The binder, a nanobody, covers a patch on an SMI1/KNR4 family protein from Gammaproteobacteria, formed by a short helical stretch near the N-terminus, several loops and a little of one strand. Aromatic and aliphatic side chains lie there among polar ones. All structures and binding changes described here are computational predictions, not experimental observations.

Target sequence: MNFEEFSKLIAEKKRSNPIWFQLEGDAPSSKEEIYQLEANIDAQLPDEYRQFVTKFGSGYFAFSAVYSPNPDSNFPLEKTNFNNQGIRKNYIIFSENGSGDHYGFQVSEKKCSSGVFFWDHELEEWHRTEYSNLFAFLASTALNNNE

Starting nanobody: QVQLQESGGGLVQAGGSLRLSCAASGSNIYILGFGWYRQAPGKEREFVAGIGRNGHTLYADSVKGRFTISRDNAKNTVYLQMNSLKPEDTAVYYCAVLVGALFFFFYNPQGLKEYWGQGTQVTVSS

Computed backbone of the complex, before any changes:
């Protein structure tokens, strides 16, 4: 899913199901905030992540959350990854499911790929998901009321 | 589990008024917001009005100025005051509630759940 398709989907869901967005997220991030975050985690985040937090903000997002460049967020990406070093290894954690599991981007040569991976806390392993990028992930998990 | 009880529907002449109520019940529920939706025969369900926990309201353009949403937090009840009713307002009206789980000092977004009432018929005659 590309940025334009995702942006249209958000606009549609906000019009058809506005009560899904009752938890206010963090303000949109500046390019400087994203650059500082990437320097601090020593990895380049996916383009879709940068596009998302710049346009839509971070933190709460309908039925999900996107970890934030803002260290004062309820969902700070940097602090969360620092506190989960034993889990993340070659991944950057960007979301969760509230059951002890995590979602992450795989890192190679200090660059994240767009594909979404899932940490299963029972198996203690990372697995590739069906989500080709952040937008596909959020379309399924945040902008859908199915559990 | 959350249960929703809708009431206040019925038959009314054009230009008339109705007041819908929807009471939410259940143990340890935390309501983030209510919504009213409607579905006319052969049409998709559409948003009518919503109210958040901070009292912020939102209305569909087709009902602005005629309908008023309100809530009573002590009773976990949402109301829809419908004035200047028109035949095109004829539909089944559904209440929806967004419920969260509070963990310490923030809501877990994956614990959000949306519940729906059974619907109440509103019929506006010419």

Numbering is sequential along each chain, not by an antibody scheme. The nanobody begins with CDR3 against target Ile19, Trp20, Leu23, Tyr60, Phe63 and their neighbors, and with its Phe47 and Leu58 on target Pro18. Every design is made from, and compared with, the current lead, initially this starting sequence. All mutations are in the binder.

## Design 1: Y107G

CDR3 Tyr107 packs on target Leu23 and hydrogen-bonds through its backbone to target Tyr60. Y107G is predicted to destabilize the complex. Glycine keeps no steady contact, and other CDR3 contacts slip, suggesting that the ring both supplies packing and steadies the loop.

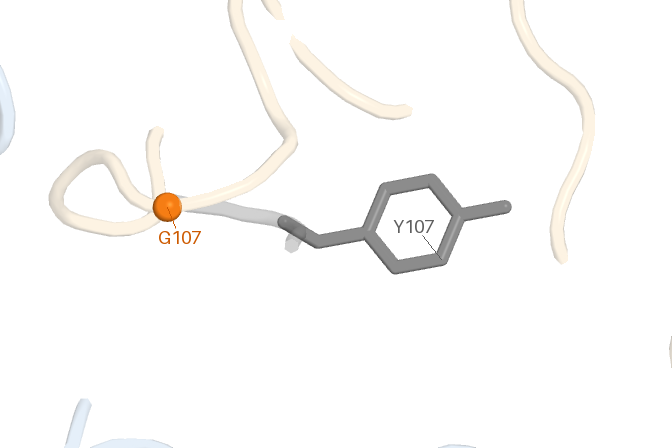
Y107G, with the old side chain gray and the new residue orange; target residues, blue in other close-ups, are too distant to be drawn. Dashes in these pictures mark polar contacts in a single prediction; the description keeps to bonds found in a majority of the models.

## Design 2: L98S and N108D

In CDR3, Leu98 lies against target Ile19, Trp20 and Phe63, while Asn108 grazes target Gly98. Together, L98S and N108D are predicted to be severely damaging. The variant cannot be placed reliably on the target. Lost hydrophobic packing is a plausible cause, but the added charge could also contribute.

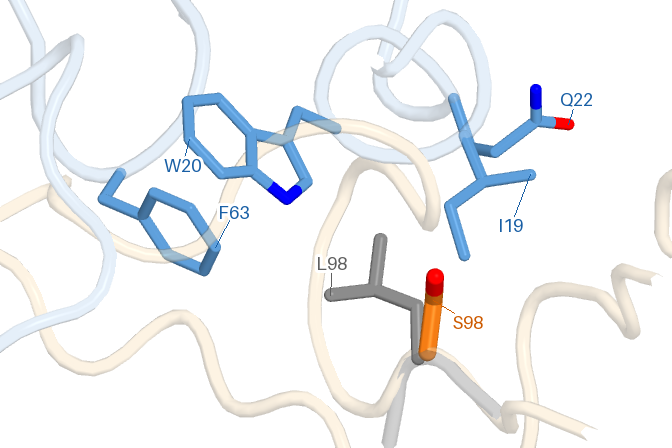
L98S overlaid on the earlier pose, with target Ile19, Trp20, Gln22 and Phe63.

## Design 3: P109G

CDR3 Pro109 rests on target Tyr60 and Ser64. Replacing it with glycine is predicted to be damaging. Gly109 only brushes target Asn97, so the likely cost is the loss of a side chain that fills this space.

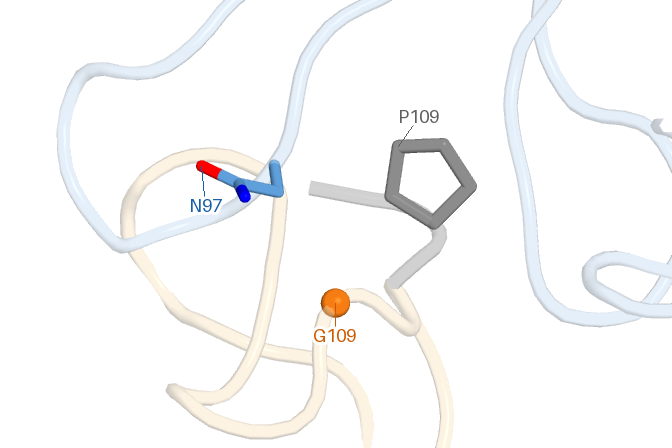
P109G beside target Asn97.

## Design 4: E114L

CDR3 Glu114 hydrogen-bonds to target Trp20 and Asn145 and packs against the tryptophan. E114L is predicted to stabilize the complex and enters the current lead. Leucine gives up those bonds and packs on target Ile19, which binder Leu98 releases, while framework Tyr37 gains a hydrogen bond to target Asn17. Beside this hydrophobic patch, the carboxylate's bonds may not have repaid the cost of shedding its water.

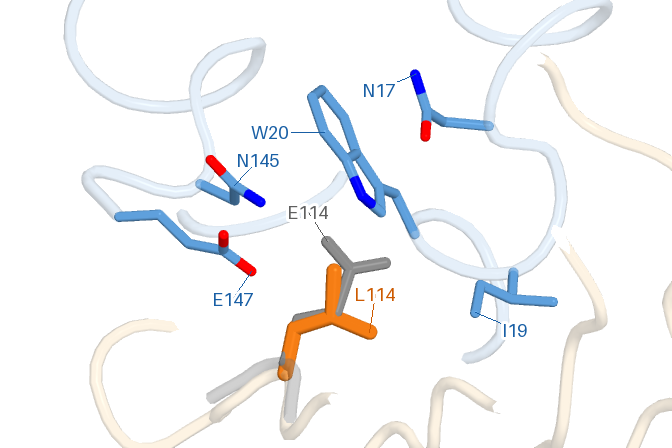
E114L among target Asn17, Ile19, Trp20, Asn145 and Glu147.

## Design 5: Q110P

CDR3 Gln110 hydrogen-bonds to the backbone of target Glu96 and packs along Glu96, Asn97 and Gly98. The prediction for Q110P is a strongly destabilized complex. Proline makes only glancing contacts, and the binder picks up others elsewhere. Its ring restricts the backbone and removes the amide hydrogen, which may force an unfavorable loop shape.

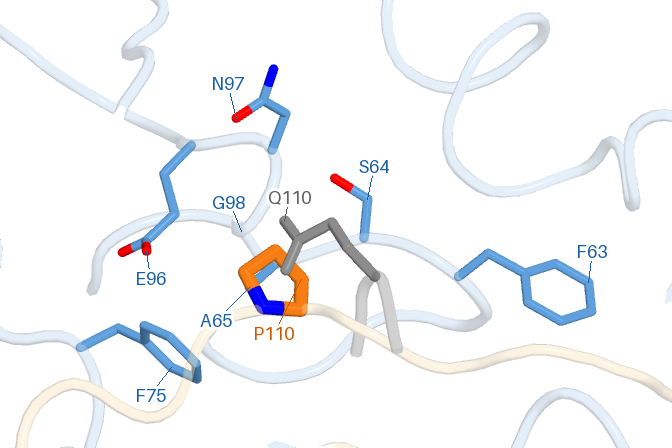
Q110P with target Phe63, Ala65, Phe75, Glu96, Asn97 and Gly98.

## Design 6: L98D and L114H

In the current lead, Leu98 touches target Gln22 and Phe63, and Leu114 touches target Ile19. Combining L98D with L114H is predicted to be highly damaging. No dependable binding pose emerges. Both mutations bring polar groups to a hydrophobic surface, a likely mismatch, although their shares cannot be separated.

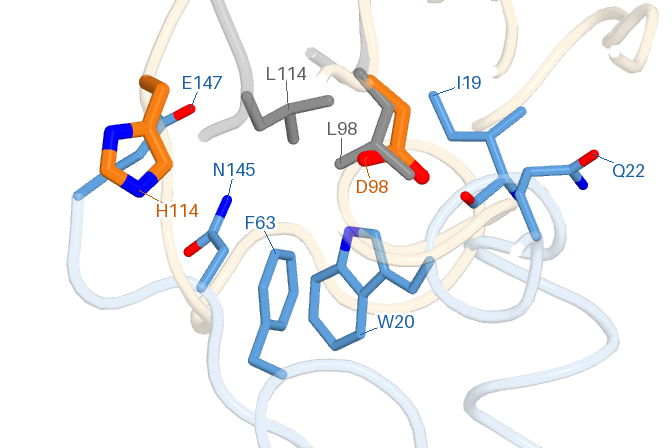
L98D and L114H overlaid on the earlier pose, near target Ile19, Trp20, Gln22 and Phe63.

## Design 7: K113Y

Lys113, in CDR3, has no persistent contact with the target. K113Y is predicted to destabilize the complex greatly. The tyrosine just reaches target Asn146, and the contacts do not explain so large an effect.

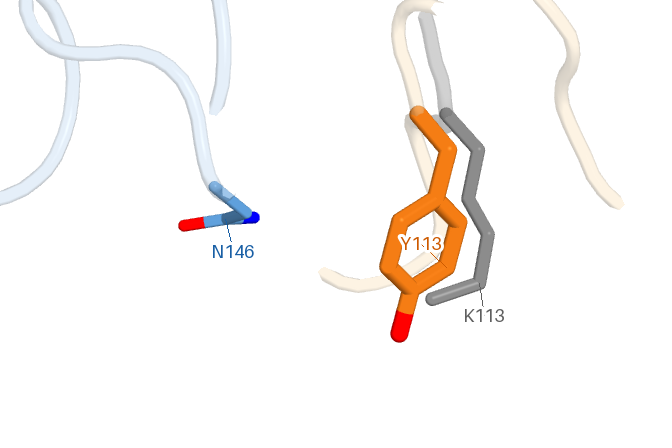
K113Y next to target Asn146.

## Design 8: F106I and L114Q

CDR3 Phe106 packs against target Phe75, and Leu114 against target Ile19. F106I with L114Q is predicted to be damaging. Ile106 merely skims target Tyr60, whereas Gln114 retains Ile19 and hydrogen-bonds to target Trp20. Lost aromatic packing or added polarity could be responsible; this design alone cannot say which.

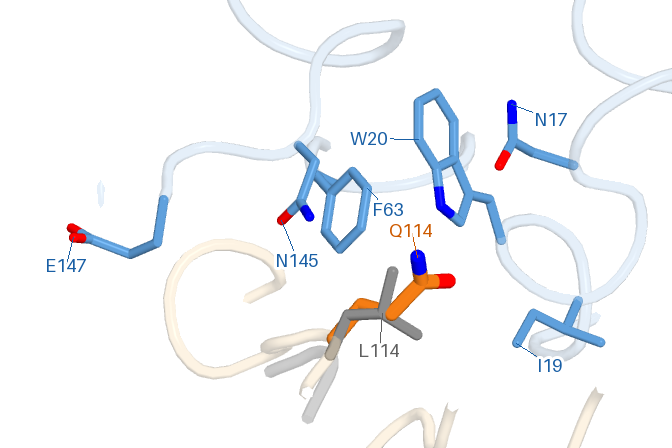
L114Q among target Asn17, Ile19, Trp20 and Phe63.

## Design 9: G52R

Gly52, in CDR2, lightly touches target Gln22. For G52R, the model predicts a less stable complex. Arginine packs on Gln22 and hydrogen-bonds to the backbone of target Phe21, but these gains perhaps fail to offset the cost of confining a long, charged side chain.

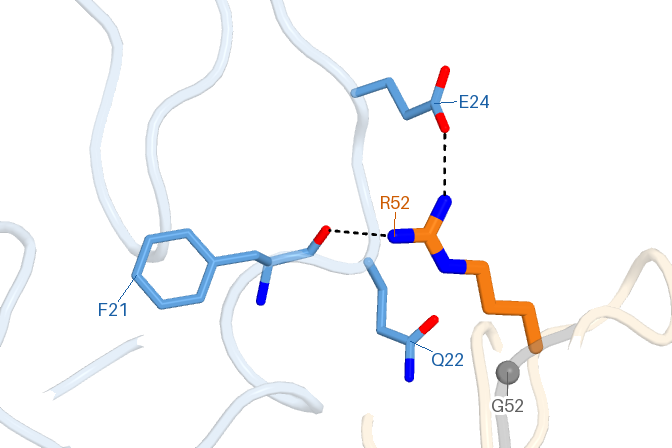
G52R with target Phe21, Gln22 and Glu24.

## Design 10: Q110G

Gln110 lies along target Glu96 to Gly98, bonded to the Glu96 backbone. Q110G is predicted to be tolerated, with no clear gain, and is not retained. Glycine has only faint contacts, while binder Asn108 gains a hydrogen bond to the backbone of target Gly98. The glutamine side chain thus seems dispensable, which points to backbone restriction as proline's problem.

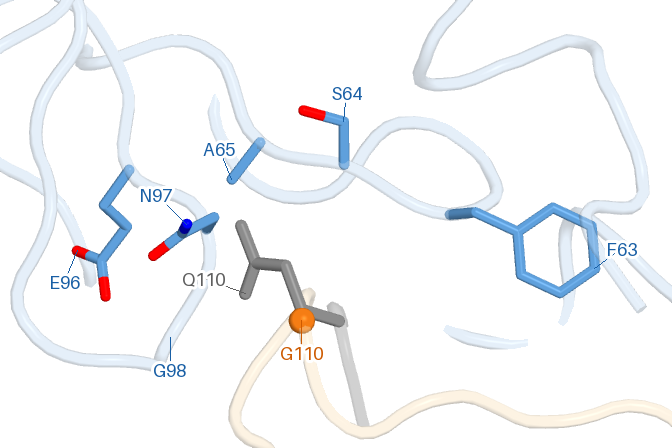
Q110G near target Glu96, Asn97 and Gly98.

## Design 11: L114Q

Leu114, which contacts target Ile19, now changes to glutamine on its own. The mutation is predicted to destabilize the complex. Gln114 again keeps Ile19 and bonds to target Trp20, so, as with glutamate, a hydrogen bond appears to be worth less here than a nonpolar side chain. L114Q could by itself account for design 8, leaving the effect of F106I uncertain.

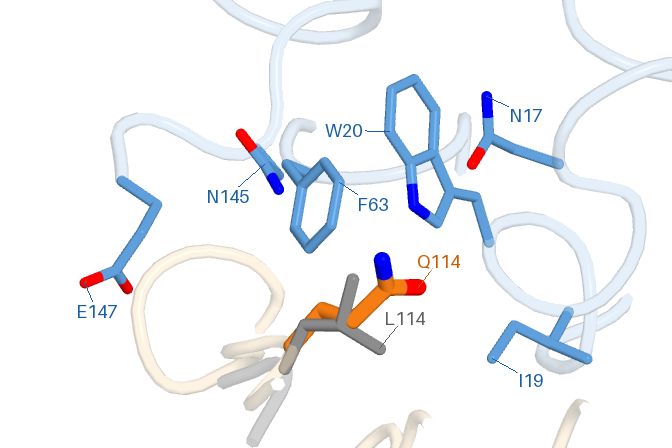
L114Q with target Ile19, Trp20, Phe63, Asn145 and Glu147.

## Design 12: Y107R

Tyr107 contacts target Leu23 and bonds through its backbone to target Tyr60. Y107R is predicted to be very damaging. Arginine keeps the backbone bond but leaves Leu23, instead packing on target Phe75, bonding to the Asn74 backbone and forming a salt bridge with Glu96. Binder Phe106 and Pro109 lose Phe75, and Gln110 loses its bond to Glu96. Arginine seems to displace its neighbors while, like glycine, abandoning the ring's packing.

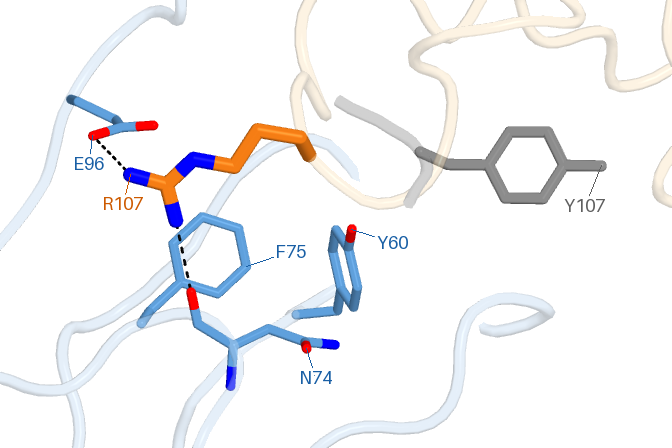
Y107R with target Tyr60, Asn74, Phe75 and Glu96.

## Design 13: L58F

CDR2 Leu58 sits on target Pro18. L58F is predicted to be advantageous and joins E114L in the current lead. Phenylalanine keeps the same partner, and aromatic faces often stack well on proline rings. That better fit may outweigh the contacts lost between binder Phe106 and target Phe75 and between binder Leu114 and target Ile19.

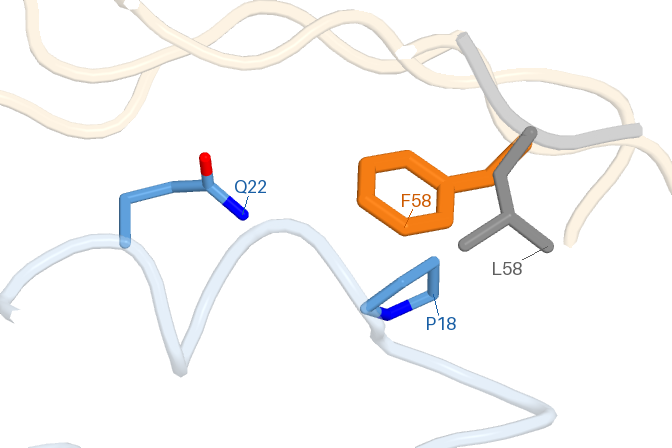
L58F beside target Pro18 and Gln22.

## Design 14: F104R

CDR3 Phe104 makes no lasting contact with the target. F104R is predicted to leave stability essentially unchanged, and the current lead stands. Arginine likewise stays clear of the target, which probably explains why such different chemistry is accepted.

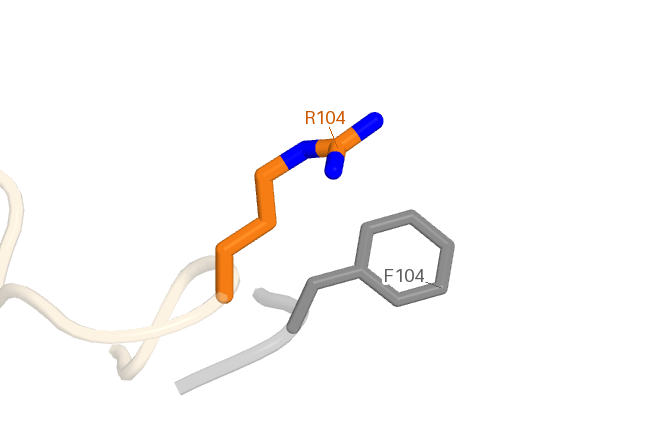
F104R, with no target residue near enough to draw.

## Design 15: F105Y and P109I

In CDR3, Phe105 has no steady target partner, while Pro109 now touches target Tyr60, Ser64, Ala65 and Phe75. F105Y and P109I together are predicted to stabilize the complex, and both pass into the current lead. Tyr105 remains off the interface. Ile109 keeps Tyr60 and Ser64 and reaches target Glu96 and Asn97, as binder Gln110 shifts to target Gly98. Fuller packing at position 109 would fit the glycine result, but neither mutation is tested alone.

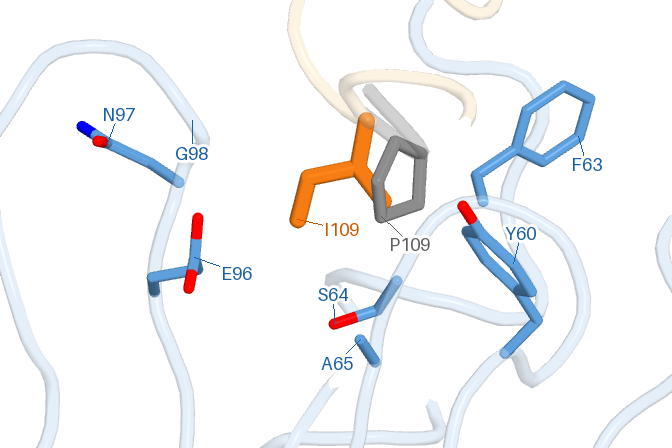
P109I among target Tyr60, Ser64, Glu96 and Asn97.

## Design 16: G33V

Gly33, in CDR1, does not steadily touch the target. A destabilized complex is predicted for G33V. Valine packs on target Ile19 and Gln22, and binder Tyr37, Phe47 and Phe58 also meet Ile19, but binder Leu98 loses target Trp20 and Gln22. The added bulk may push the helical stretch into a poorer fit.

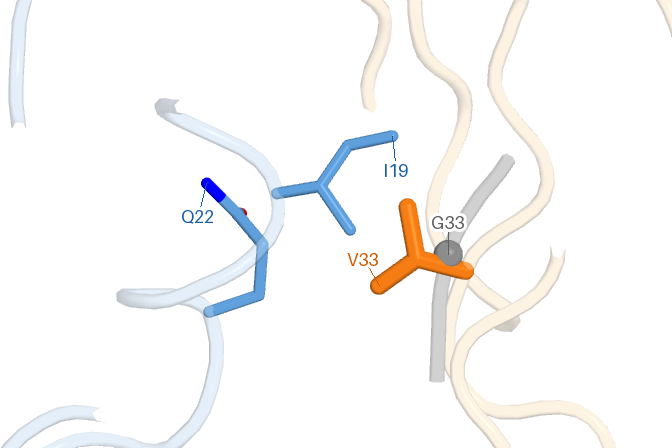
G33V with target Ile19 and Gln22.

## Design 17: N108S

Asn108 now packs on target Gly98 and hydrogen-bonds to its backbone. N108S is predicted to be tolerated, about level with the current lead, and is not carried forward. Serine loses both interactions, while binder Ile109 trades target Glu96 for Ala65 and Phe75. The bond apparently contributes little, or the repacking compensates.

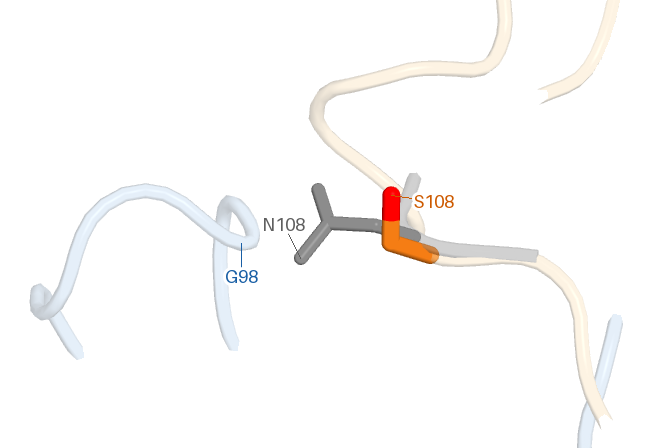
N108S near target Gly98.

## Design 18: G35S and L98I

CDR1 Gly35 grazes target Ile19, and Leu98 packs on target Trp20, Gln22 and Phe63. G35S with L98I is predicted to be damaging. Ser35 still only grazes Ile19, Ile98 exchanges Gln22 for Ile19, and binder Tyr107 loses target Leu23. Either the added side chain or isoleucine's different branching may disturb the fit.

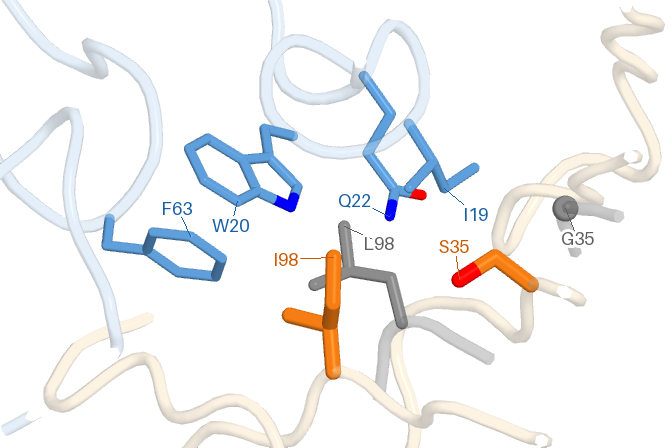
L98I and G35S with target Ile19, Trp20, Gln22 and Phe63.

## The resulting nanobody

Design 15 is the best overall, carrying L58F, F105Y, P109I and E114L. It is predicted to form a far more stable complex than the starting nanobody, with a confidently modelled interface.

Final sequence: QVQLQESGGGLVQAGGSLRLSCAASGSNIYILGFGWYRQAPGKEREFVAGIGRNGHTFYADSVKGRFTISRDNAKNTVYLQMNSLKPEDTAVYYCAVLVGALFFYFYNIQGLKLYWGQGTQVTVSS

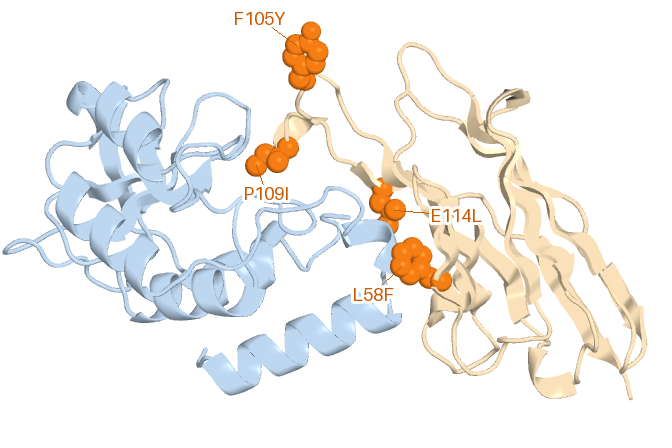
The whole final complex, with the target pale blue, the binder pale orange and the side chains that differ from the start as orange spheres.

## What this target wants from a binder

The predictions favor nonpolar coverage of target Trp20, Leu23, Tyr60 and Phe63. In the final model, binder Leu98 packs on Trp20 and Phe63, Tyr107 on Leu23 and Tyr60, and Leu114 on Phe63. Tyrosine at 107 is preferred to glycine or arginine, and leucine at 114 to glutamate or glutamine. Leucine also looks safest at 98, although it was only changed alongside other residues. Position 58 favors an aromatic ring over target Pro18, and 109 needs a side chain against target Tyr60 and Ser64, with isoleucine supported only in combination with F105Y. Binder Leu32, Tyr37, Phe47, Leu112 and Trp116 add contacts whose value is untested.

There is latitude for arginine at binder position 104, serine at 108 and glycine at 110. The predictions argue against proline at 110, tyrosine in place of Lys113, and replacing the glycines at 33 and 52 with valine and arginine, respectively. Above all, they discourage trading hydrophobic packing for extra hydrogen bonds or a salt bridge.